# Engineering an Antibody Fv Against a DUF4314 Domain-Containing Protein

The target was a DUF4314 domain-containing protein from a Deltaproteobacteria bacterium.

Target sequence, possibly a single domain of the protein: MIDVSLKGVRCRAAQEIPDIDGTIGAATEGTIAYELEGEGGQLVNVCWDDGTRSLVSSEEIVITDAVTWQ

Starting Fv, with heavy and light chains each numbered sequentially: VH: QVQLVQSGAEVKKPGSSVKVSCKASGYTSTRRGIHWVRQAPGQGLEWIGWIYPKFGATEYNEKFKGKATITADESTNTAYMELSSLRSEDTAVYYCARRGQRLDEDYWGQGTLVTVSS VL: DIQMTQSPSTLSASVGDRVTITCRSSQSITFGGGNNFLEWYQQKPGKAPKLLIYKASNLQSGVPARFSGSGSGTEFTLTISSLQPDDFATYYCFQDWGKEYTFGQGTKVEVK

This is the structural model for those sequences.
């Protein structure tokens, strides 16, 4: 892939993602708003379907646009 | 309850710098961003940038790149914004704000007036 | 970055009037699932902004039902169905879809 952007791509939480203000449950679905480079590697900002927004590592989510076929 | 408490008003000379603090009470550091917004007298709101302290990630409005530097100290739940090479047009109230994890959570600091005059 | 343009810039109105404020974005801030990354804020002099509406149409807790939001894509509307004395304020739309977030320039609603 020459030019790949995750902006607008569907995803879900790979497992429960703990946070001080509330845990994002496993399999919660969302949409990637943008990608970032953090100190510990690549990060994504996810807008969850419940209306919340989190910054997570790419390992904490599973891309579902490519997985949703058939 | 979450509160954002900002440092007090500042009067500065042109060419100097200022560092405004924003301490969050009722929180420890999380996956949440803190952002900075300014409002010059009689003007609208301008977004300056955000920081996610847990991840050390920042992003800036292009207009403020090189002018503003946003940092955070996770151990004290405090975010900072430093403005360099101050000019009179930097006179404004500066707000910090935190987007909540839940839909109905949006918190703003009380604002810090920075006045730049000779 | 995404430009946000409000109209009108100033609006004179009386208590009881229906007030409509429009916000346009330079590119779509709606994506799969119909999610709109647009918020409306109210601000009174000397005070921090107060969130009224998130995701274009959802009322923030504690906000009176006379406020409503609508729109998608690049055009969004805030409506106050029957203006009250407490509603004279400046209103801002705000997008948080891009990396750089953007406010509209504001709409001042003032007493006629």
């Amino acid at each position: 892939m020459i030019d790949v952007s995750l902006k607008g791509v569907r995803c879900r939480a790979a497992q429960e993602i703990p946070d001080i203000d509330g845990t994002i449950g496993a399999a919660t679905e969302g949409t990637i708003a943008y990608e970032l480079e953090g100190e510990g590697g690549q990060l994504v900002n996810v807008c969850w379907d419940d209306g919340t927004r989190s910054l997570v590592s790419s390992e904490e989510i599973v891309i579902t646009d490519a997985v949703t076929w058939q | 309850q979450v509160q954002l408490v900002q440092s007090g008003a500042e009067v500065k000379k042109p060419g100097s710098s200022v560092k405004v603090s924003c301490k969050a009470s009722g929180y420890t550091s999380t996956r949440r961003g803190i952002h900075w917004v300014r409002q010059a007298p009689g003007q609208g709101l301008e977004w300056i940038g955000w920081i996610y302290p847990k991840f050390g990630a920042t992003e800036y409005n292009e207009k403020f790149k090189g002018k503003a530097t946003i940092t955070a100290d996770e151990s004290t739940n405090t975010a900072y914004m430093e403005l360099s090479s101050l000019r009179s047009e930097d006179t404004a109230v500066y707000y910090c704000a935190r987007r909540g994890q839940r839909l109905d959570e949006d918190y703003w600091g009380q604002g810090t007036l920075v006045t730049v005059s000779s | 970055d995404i430009q946000m343009t409000q109209s009108p810039s100033t609006l004179s109105a009386s208590v009881g009037d229906r007030v409509t404020i429009t916000c346009r974005s330079s590119q779509s801030i709606t994506f799969g699932g119909g999610n709109n990354f647009l918020e409306w804020y109210q601000q009174k002099p000397g005070k921090a902004p107060k969130l009224l509406i998130y995701k274009a149409s959802n009322l923030q807790s504690g906000v009176p039902a006379r406020f409503s939001g609508s729109g998608s894509g690049t055009e969004f509307t805030l409506t106050i169905s029957s203006l009250q004395p407490d509603d004279f304020a400046t209103y801002y739309c705000f997008q948080d879809w891009g990396k750089e977030y953007t406010f509209g320039q504001g709409t001042k609603v003032e007493v006629k």

All structures and effects on binding described here were predicted by computation, not measured by experiment.

## The heavy-chain loops

In trial 1, the heavy p.Arg102Gln variant was predicted to leave the binder better able to bind the target. Arg102, in CDR-H3, had only grazed target Thr52, and the glutamine made no stable contact. Removing a long, charged side chain that lacked a partner may have helped, but the contacts did not explain the gain. This variant became the parent sequence, the design on which further mutations were made until another bettered it.

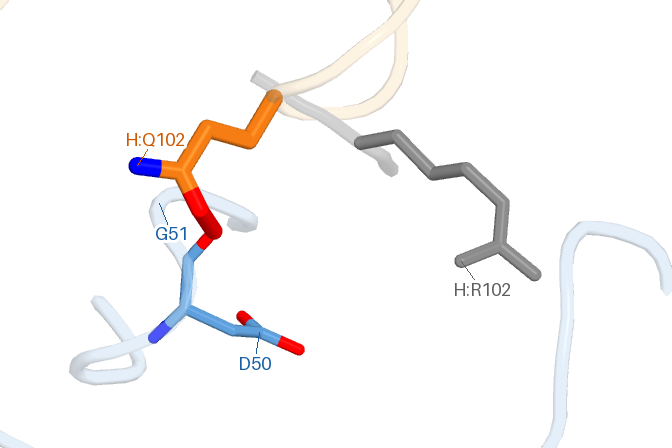
Heavy p.Arg102Gln near target Asp50 and Gly51, with the old binder laid onto the new pose and the old side chain in gray, the new in orange and target residues in blue. Each close-up shows one of several predicted models, with close polar atoms joined by dashes; the text counts only contacts that most of the models share.

For heavy p.Gly33Tyr, in trial 2, the predicted change in binding was an increase. With no side chain, Gly33 in CDR-H1 had offered the target no lasting contact. Tyrosine reached far enough to hydrogen-bond with target Asn45, and heavy Phe55 gained contact with target Val56. The ring probably filled unused space while presenting its hydroxyl to a polar partner. The mutation was kept.

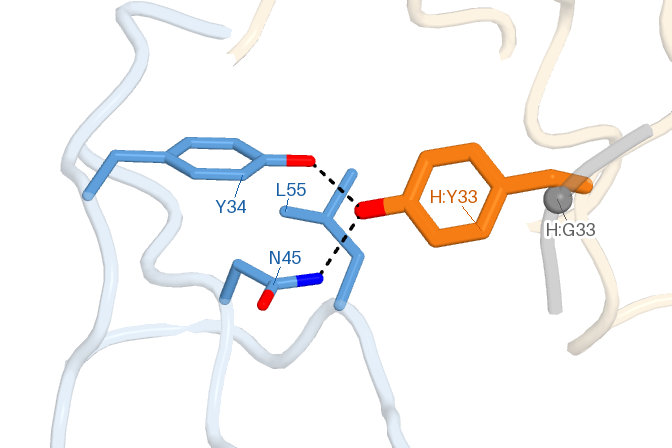
Heavy p.Gly33Tyr with target Tyr34, Asn45 and Leu55.

Trial 3 changed the binder by heavy p.Tyr52Trp, and what followed was a large impairment of predicted binding. Tyr52, in CDR-H2, had rested against target Leu55 and hydrogen-bonded to its backbone. Tryptophan spread across target Arg53, Ser54 and Leu55 without that bond. Although heavy Trp50 gained contact with target Tyr34, heavy Tyr33 lost target Asn45, heavy Phe55 lost target Val56, and light Trp97 lost its backbone hydrogen bond to target Arg53. Such scattered losses suggested that the larger ring had disturbed the surrounding fit. Tyr52 was retained.

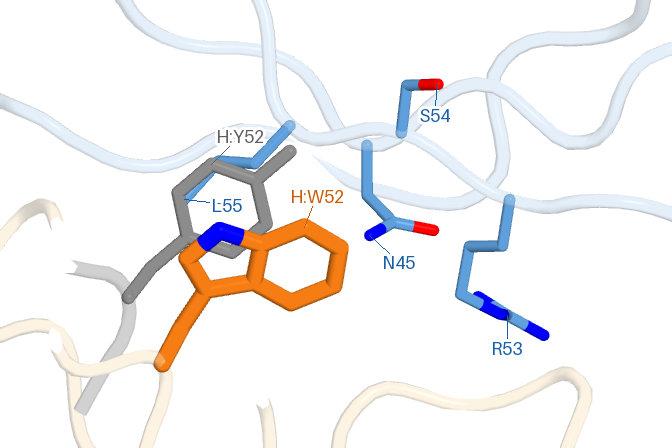
Heavy p.Tyr52Trp with target Asn45, Arg53, Ser54 and Leu55.

## CDR-H3 and the light-chain loops

The heavy p.Gln101Pro/light p.Asp96Ser variant of trial 4 was expected to bind the target better than the parent sequence. In CDR-H3, Gln101 had lain against target Asp21. Proline touched both Ile20 and Asp21 of the target and formed a backbone-to-backbone hydrogen bond with target Arg53. In CDR-L3, Ser96 preserved the backbone hydrogen bond that Asp96 had made to the same arginine. Proline restricts a loop's motion and may have held it in a suitable shape, but neither mutation was tested alone. Both were carried forward.

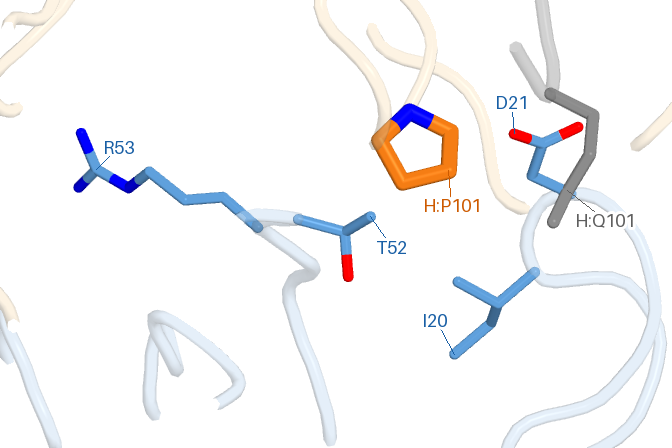
Heavy p.Gln101Pro with target Ile20, Asp21, Thr52 and Arg53, the old binder laid onto the new pose.

In trial 5, light p.Asn35Phe/p.Trp97Leu produced an increase in computed binding. Asn35, in CDR-L1, had only brushed target Cys47 and Gly51, whereas phenylalanine lay across the target loop at Asp49, Asp50 and Gly51. Glycine leaves the backbone exposed, which can suit a flat ring. In CDR-L3, Leu97 gave up the tryptophan's packing against target Lys7, Ala33 and Arg53 but kept the backbone hydrogen bond to Arg53. The new aromatic contact was a plausible cause, though the credit could not be divided. Both mutations entered the parent sequence.

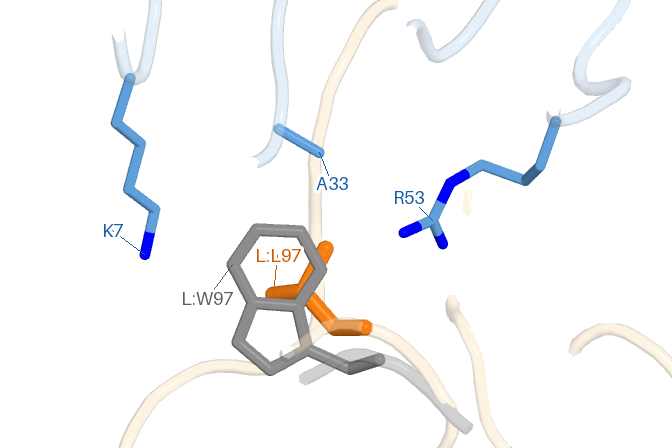
Light p.Trp97Leu with target Lys7, Ala33 and Arg53.

Trial 6 introduced light p.Gly32Asn, with no net effect on predicted binding. Gly32, in CDR-L1, had made glancing contact with target Thr31 and Cys47. Asparagine settled against both and hydrogen-bonded to target Arg10, Thr31 and Asp49 and to the backbone of Cys47 and Trp48. Polar groups must shed water to form such bonds, which may have cancelled the benefit. The mutation was not adopted.

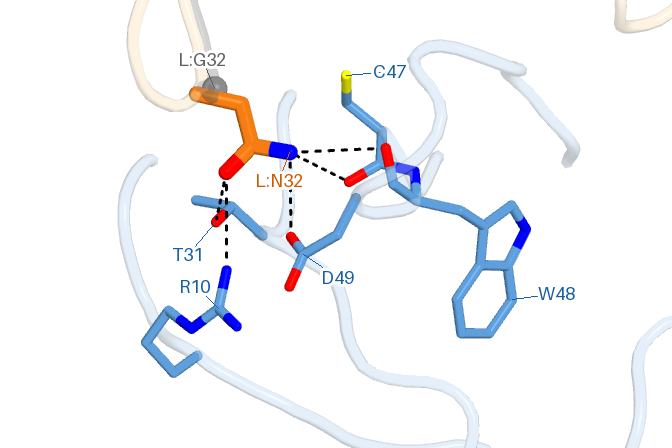
Light p.Gly32Asn with target Arg10, Thr31, Cys47, Trp48 and Asp49.

The light p.Tyr101Phe variant of trial 7 was predicted to be about as able to bind as the parent sequence. Neither ring at this CDR-L3 position kept in contact with the target, although heavy Trp50 now reached target Leu36. The hydroxyl appeared dispensable, and the parent sequence stayed unchanged.

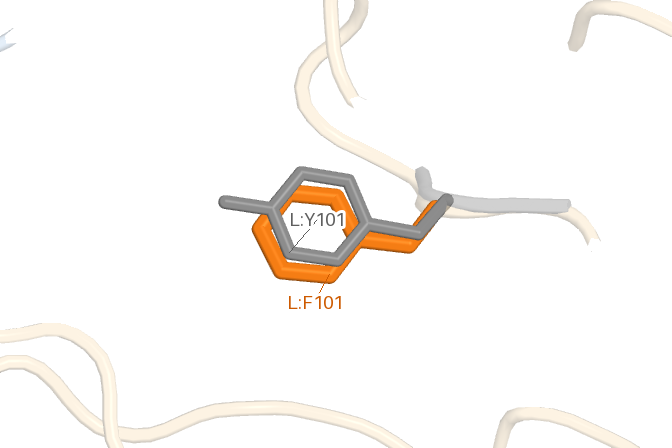
Light p.Tyr101Phe, with no target residue close enough to be drawn.

## Around target Asp19, Thr31 and Leu55

For heavy p.Ser29Asp/p.Tyr52His, in trial 8, the computed change in binding was a decrease. Ser29, in CDR-H1, had skimmed target Asp19, and aspartate placed a like charge beside it. His52 still touched target Leu55 but lacked the tyrosine's hydrogen bond to its backbone. Heavy Phe55 lost target Ser57, while heavy Tyr33 gained target Leu55, and heavy Trp50 and light Lys99 gained target Leu36. Either charge repulsion or the smaller, more polar ring could have been responsible. The pair was discarded.

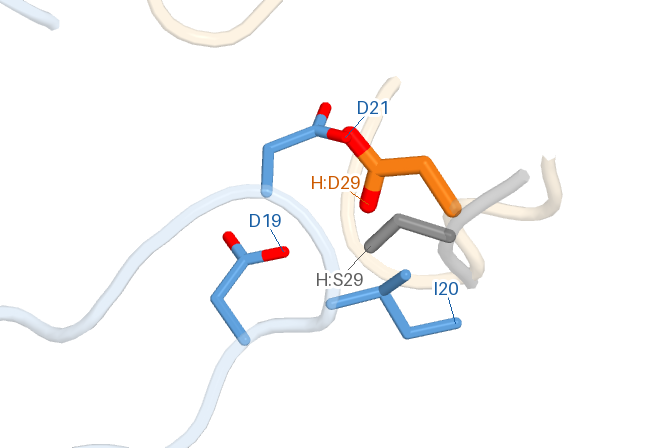
Heavy p.Ser29Asp, from the double variant, with target Asp19, Ile20 and Asp21.

Trial 9 changed the binder by heavy p.Ser29Asp alone, and no net effect on modelled binding followed. The aspartate again sat near target Asp19, but here it also touched target Ile20 and hydrogen-bonded to its backbone, perhaps offsetting the repulsion. This pointed to His52, alone or in combination, as the likelier liability in trial 8. Ser29 was retained.

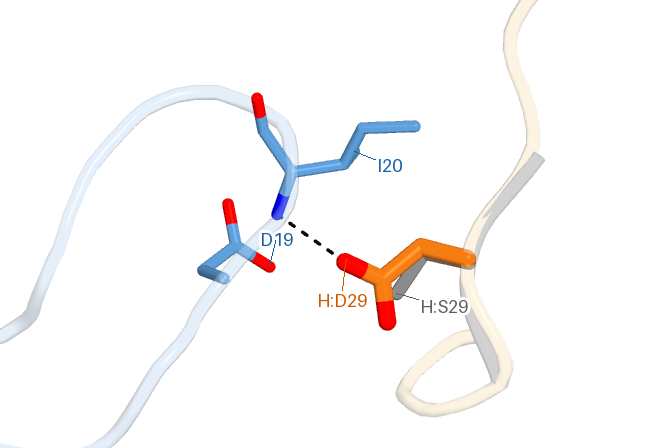
Heavy p.Ser29Asp with target Asp19 and Ile20.

In trial 10, light p.Phe31Tyr was expected to leave the binder about as able to bind as before. Phe31, in CDR-L1, had covered target Lys7, Gly8, Thr31, Ile32, Ala33 and Cys47. Tyrosine kept most of this footprint, lost Cys47, and hydrogen-bonded to the backbone of Gly8 and Ile32. The ring common to both residues seemed to matter more than the hydroxyl, and Phe31 stayed.

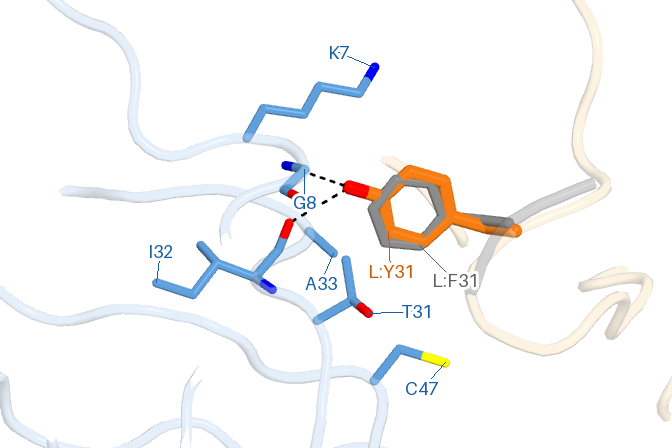
Light p.Phe31Tyr with target Lys7, Gly8, Thr31, Ile32, Ala33 and Cys47.

Heavy p.Tyr52Phe, in trial 11, made essentially no difference to predicted binding. Phenylalanine remained against target Leu55 without the hydrogen bond to its backbone. Elsewhere, heavy Tyr27 gained a hydrogen bond to target Asp19, and heavy Trp50 met target Leu36. Since tryptophan, histidine and phenylalanine all lacked the bond to Leu55, its loss alone could hardly explain trials 3 and 8. The site more probably favored the size and nonpolar face of a six-membered ring. The parent sequence kept Tyr52.

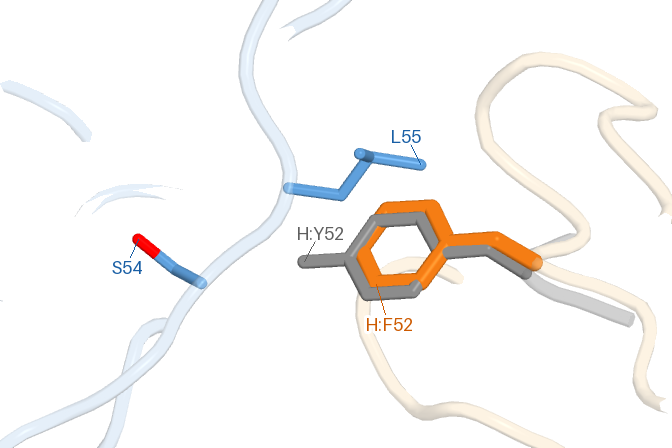
Heavy p.Tyr52Phe with target Ser54 and Leu55.

In trial 12, the binder was changed by heavy p.Asp104Tyr/light p.Gly32Asn, and predicted binding was impaired. Neither aspartate nor tyrosine at position 104 of CDR-H3 held any contact with the target, while Asn32 repeated its hydrogen bonds from trial 6. Light Lys55 gained contact with target Gly51, but light Phe31 lost target Gly8, and light Lys99 lost its bond to the backbone of target Glu35. Because Asn32 alone had been neutral, suspicion fell on Tyr104 or the combination. An indirect effect on loop shape was possible, but the contacts gave no clear answer. Neither mutation was kept.

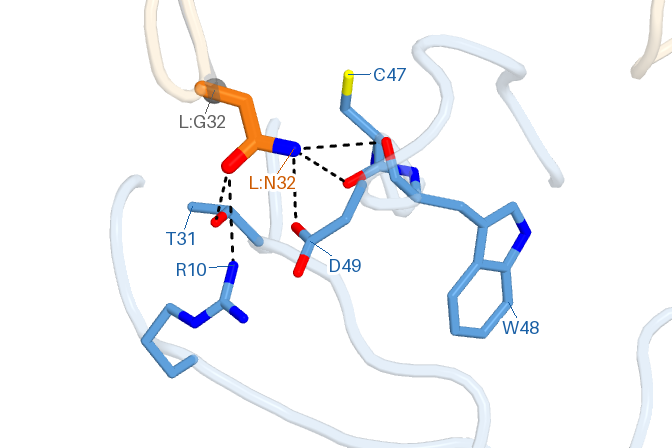
Light p.Gly32Asn, from the double variant, with target Arg10, Thr31, Cys47, Trp48 and Asp49.

## CDR-H1, CDR-H2 and the light-chain contacts

The heavy p.Tyr27Lys variant of trial 13 was modelled as binding about as well as the parent sequence. Tyr27, in CDR-H1, had no persistent contact in the parent sequence. Lysine lay against target Ile20 and formed a salt bridge with target Asp21, while heavy Tyr52 lost its hydrogen bond to target Leu55. Ion pairs exposed to water often contribute little, which may have applied here. The mutation was set aside.

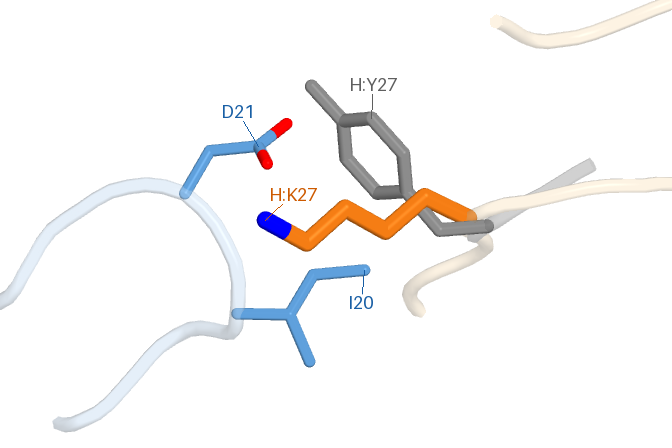
Heavy p.Tyr27Lys with target Ile20 and Asp21.

For heavy p.Phe55Arg/light p.Phe35Asn, in trial 14, the predicted change in binding was a large decrease. Heavy Phe55, in CDR-H2, had covered target Leu43, Leu55, Val56 and Ser57. Arginine kept all but Ser57, hydrogen-bonded to the Leu55 backbone and formed a salt bridge with target Glu60. However, heavy Arg31 lost its own bridge to Glu60, so that interaction merely changed hands. Light Asn35 no longer held the target loop from Asp49 to Gly51. New hydrogen bonds from CDR-H1 to target Asp19 and Asp21 did not make up the deficit. Placing a charge on a hydrophobic patch and uncovering the loop could each have been costly, and the trial did not separate them. Both phenylalanines were retained.

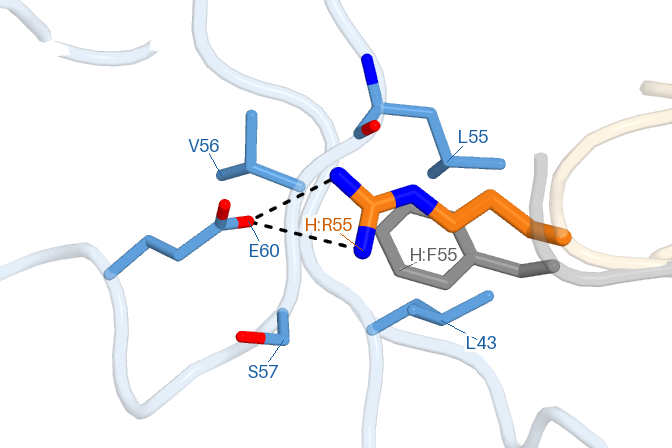
Heavy p.Phe55Arg with target Leu43, Leu55, Val56, Ser57 and Glu60.

Trial 15 applied heavy p.Tyr52Phe/light p.Lys99Ala, with no net effect on computed binding. Phe52 and the other heavy-chain contacts behaved as in trial 11. In CDR-L3, Lys99 had leaned on target Tyr34 and hydrogen-bonded to the backbone of target Glu35. Alanine kept only the Tyr34 contact, suggesting that the long, charged side chain added little. The pair was not adopted.

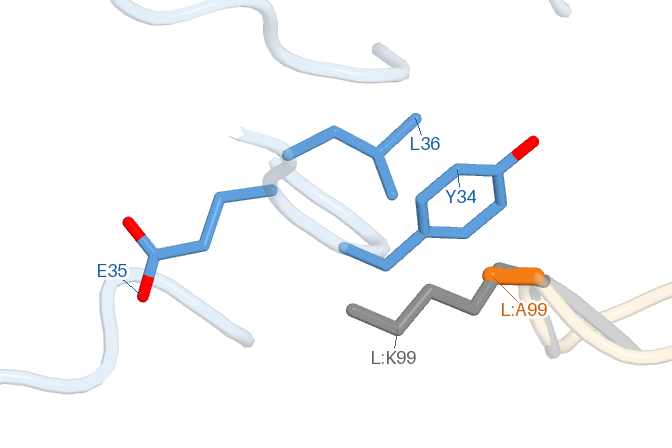
Light p.Lys99Ala with target Tyr34, Glu35 and Leu36.

The heavy p.Ser29Asp/light p.Lys99Ser variant of trial 16 was predicted to be roughly as able to bind as the parent sequence. Asp29 again lay near target Asp19 and hydrogen-bonded to the backbone of target Ile20. Like alanine, Ser99 touched target Tyr34 but lost the bond to target Glu35, and heavy Trp50 gained target Leu36 and Leu55. Both mutated positions appeared tolerant, and the parent sequence stood.

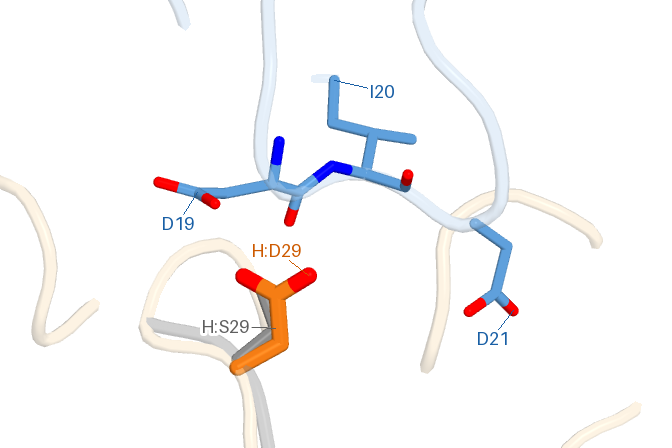
Heavy p.Ser29Asp, from the variant also carrying light p.Lys99Ser, with target Asp19, Ile20 and Asp21.

For heavy p.Tyr27Gly, in trial 17, the expected change in binding was negligible. Glycine, like the tyrosine, made no lasting contact with the target. Together with the lysine result, this implied that the interface depended little on this side chain. Tyr27 remained.

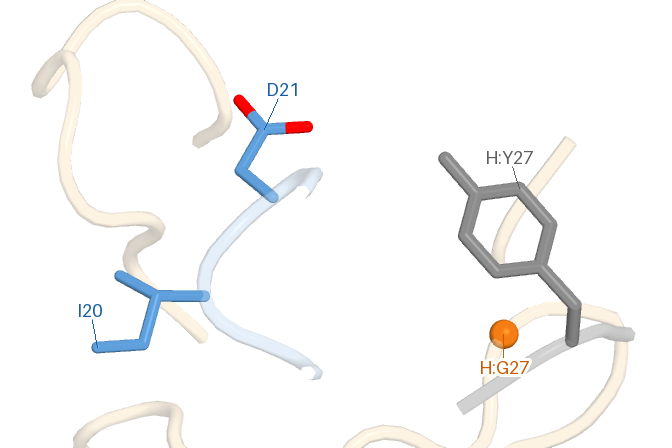
Heavy p.Tyr27Gly near target Ile20 and Asp21.

In trial 18, the binder was changed by light p.Gly98Glu, and no net effect on predicted binding followed. Gly98, in CDR-L3, had just brushed target Tyr34, whereas glutamate formed a salt bridge with target Lys7. Heavy Trp50 also gained target Leu55, and light Tyr101 hydrogen-bonded to target Tyr34. The cost of desolvating and ordering flexible charged groups may have balanced these gains. The mutation was not carried forward.

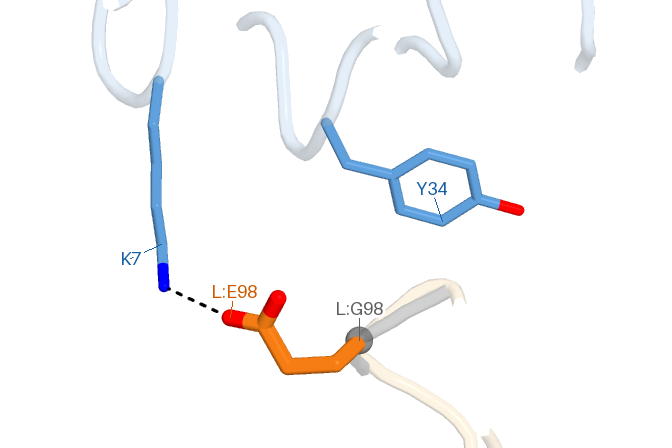
Light p.Gly98Glu with target Lys7 and Tyr34.

## The interface as a whole

The best design was the variant from trial 5, which carried heavy p.Gly33Tyr/p.Gln101Pro/p.Arg102Gln and light p.Asn35Phe/p.Asp96Ser/p.Trp97Leu. It was predicted to bind far better than the starting Fv, and its interface was modelled with confidence.

Final sequence: VH: QVQLVQSGAEVKKPGSSVKVSCKASGYTSTRRYIHWVRQAPGQGLEWIGWIYPKFGATEYNEKFKGKATITADESTNTAYMELSSLRSEDTAVYYCARRGPQLDEDYWGQGTLVTVSS VL: DIQMTQSPSTLSASVGDRVTITCRSSQSITFGGGFNFLEWYQQKPGKAPKLLIYKASNLQSGVPARFSGSGSGTEFTLTISSLQPDDFATYYCFQSLGKEYTFGQGTKVEVK

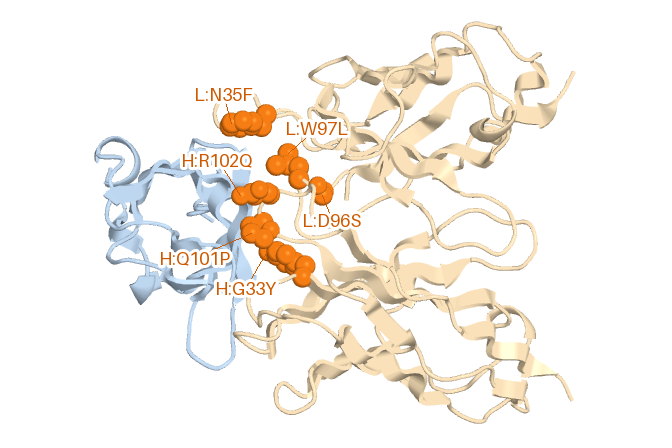
The whole final complex, with the target in pale blue, the binder in pale orange and side chains that differ from the start as orange spheres.

The predictions favored aromatic rings spread over the target's strands and the adjoining loop. On the heavy chain, these were Tyr33, hydrogen-bonded to target Tyr34 and Asn45; Trp50 against target Tyr34; tyrosine or phenylalanine at position 52 against target Leu55; and Phe55 over target Leu43 and Leu55 to Ser57. On the light chain, they were phenylalanine or tyrosine at position 31 over target Thr31 to Ala33, Phe35 over target Asp49 to Gly51, and Phe37 against target Cys47 and Arg53.

Target Arg53 was held by backbone hydrogen bonds from heavy Pro101 and light Ser96 and Leu97, so loop shape probably counted for more there than a complementary charge. Beside them, glutamine was preferred to arginine at heavy position 102, where it rested against target Thr52 in the final model. Heavy Arg31 supplied a salt bridge to target Glu60, although, like heavy Trp50 and light Phe37, it was never varied.

The predictions argued most clearly against tryptophan at heavy position 52 and against replacing heavy Phe55 and light Phe35 together with polar residues. Heavy His52 and Tyr104 were also suspect, though each was tried only in a pair. Extra hydrogen bonds or salt bridges from heavy positions 27 and 29 or light positions 32 and 98 brought no predicted gain, and light position 99 tolerated small residues. Overall, the models favored rings of the right size and well-placed backbone over additional polar contacts.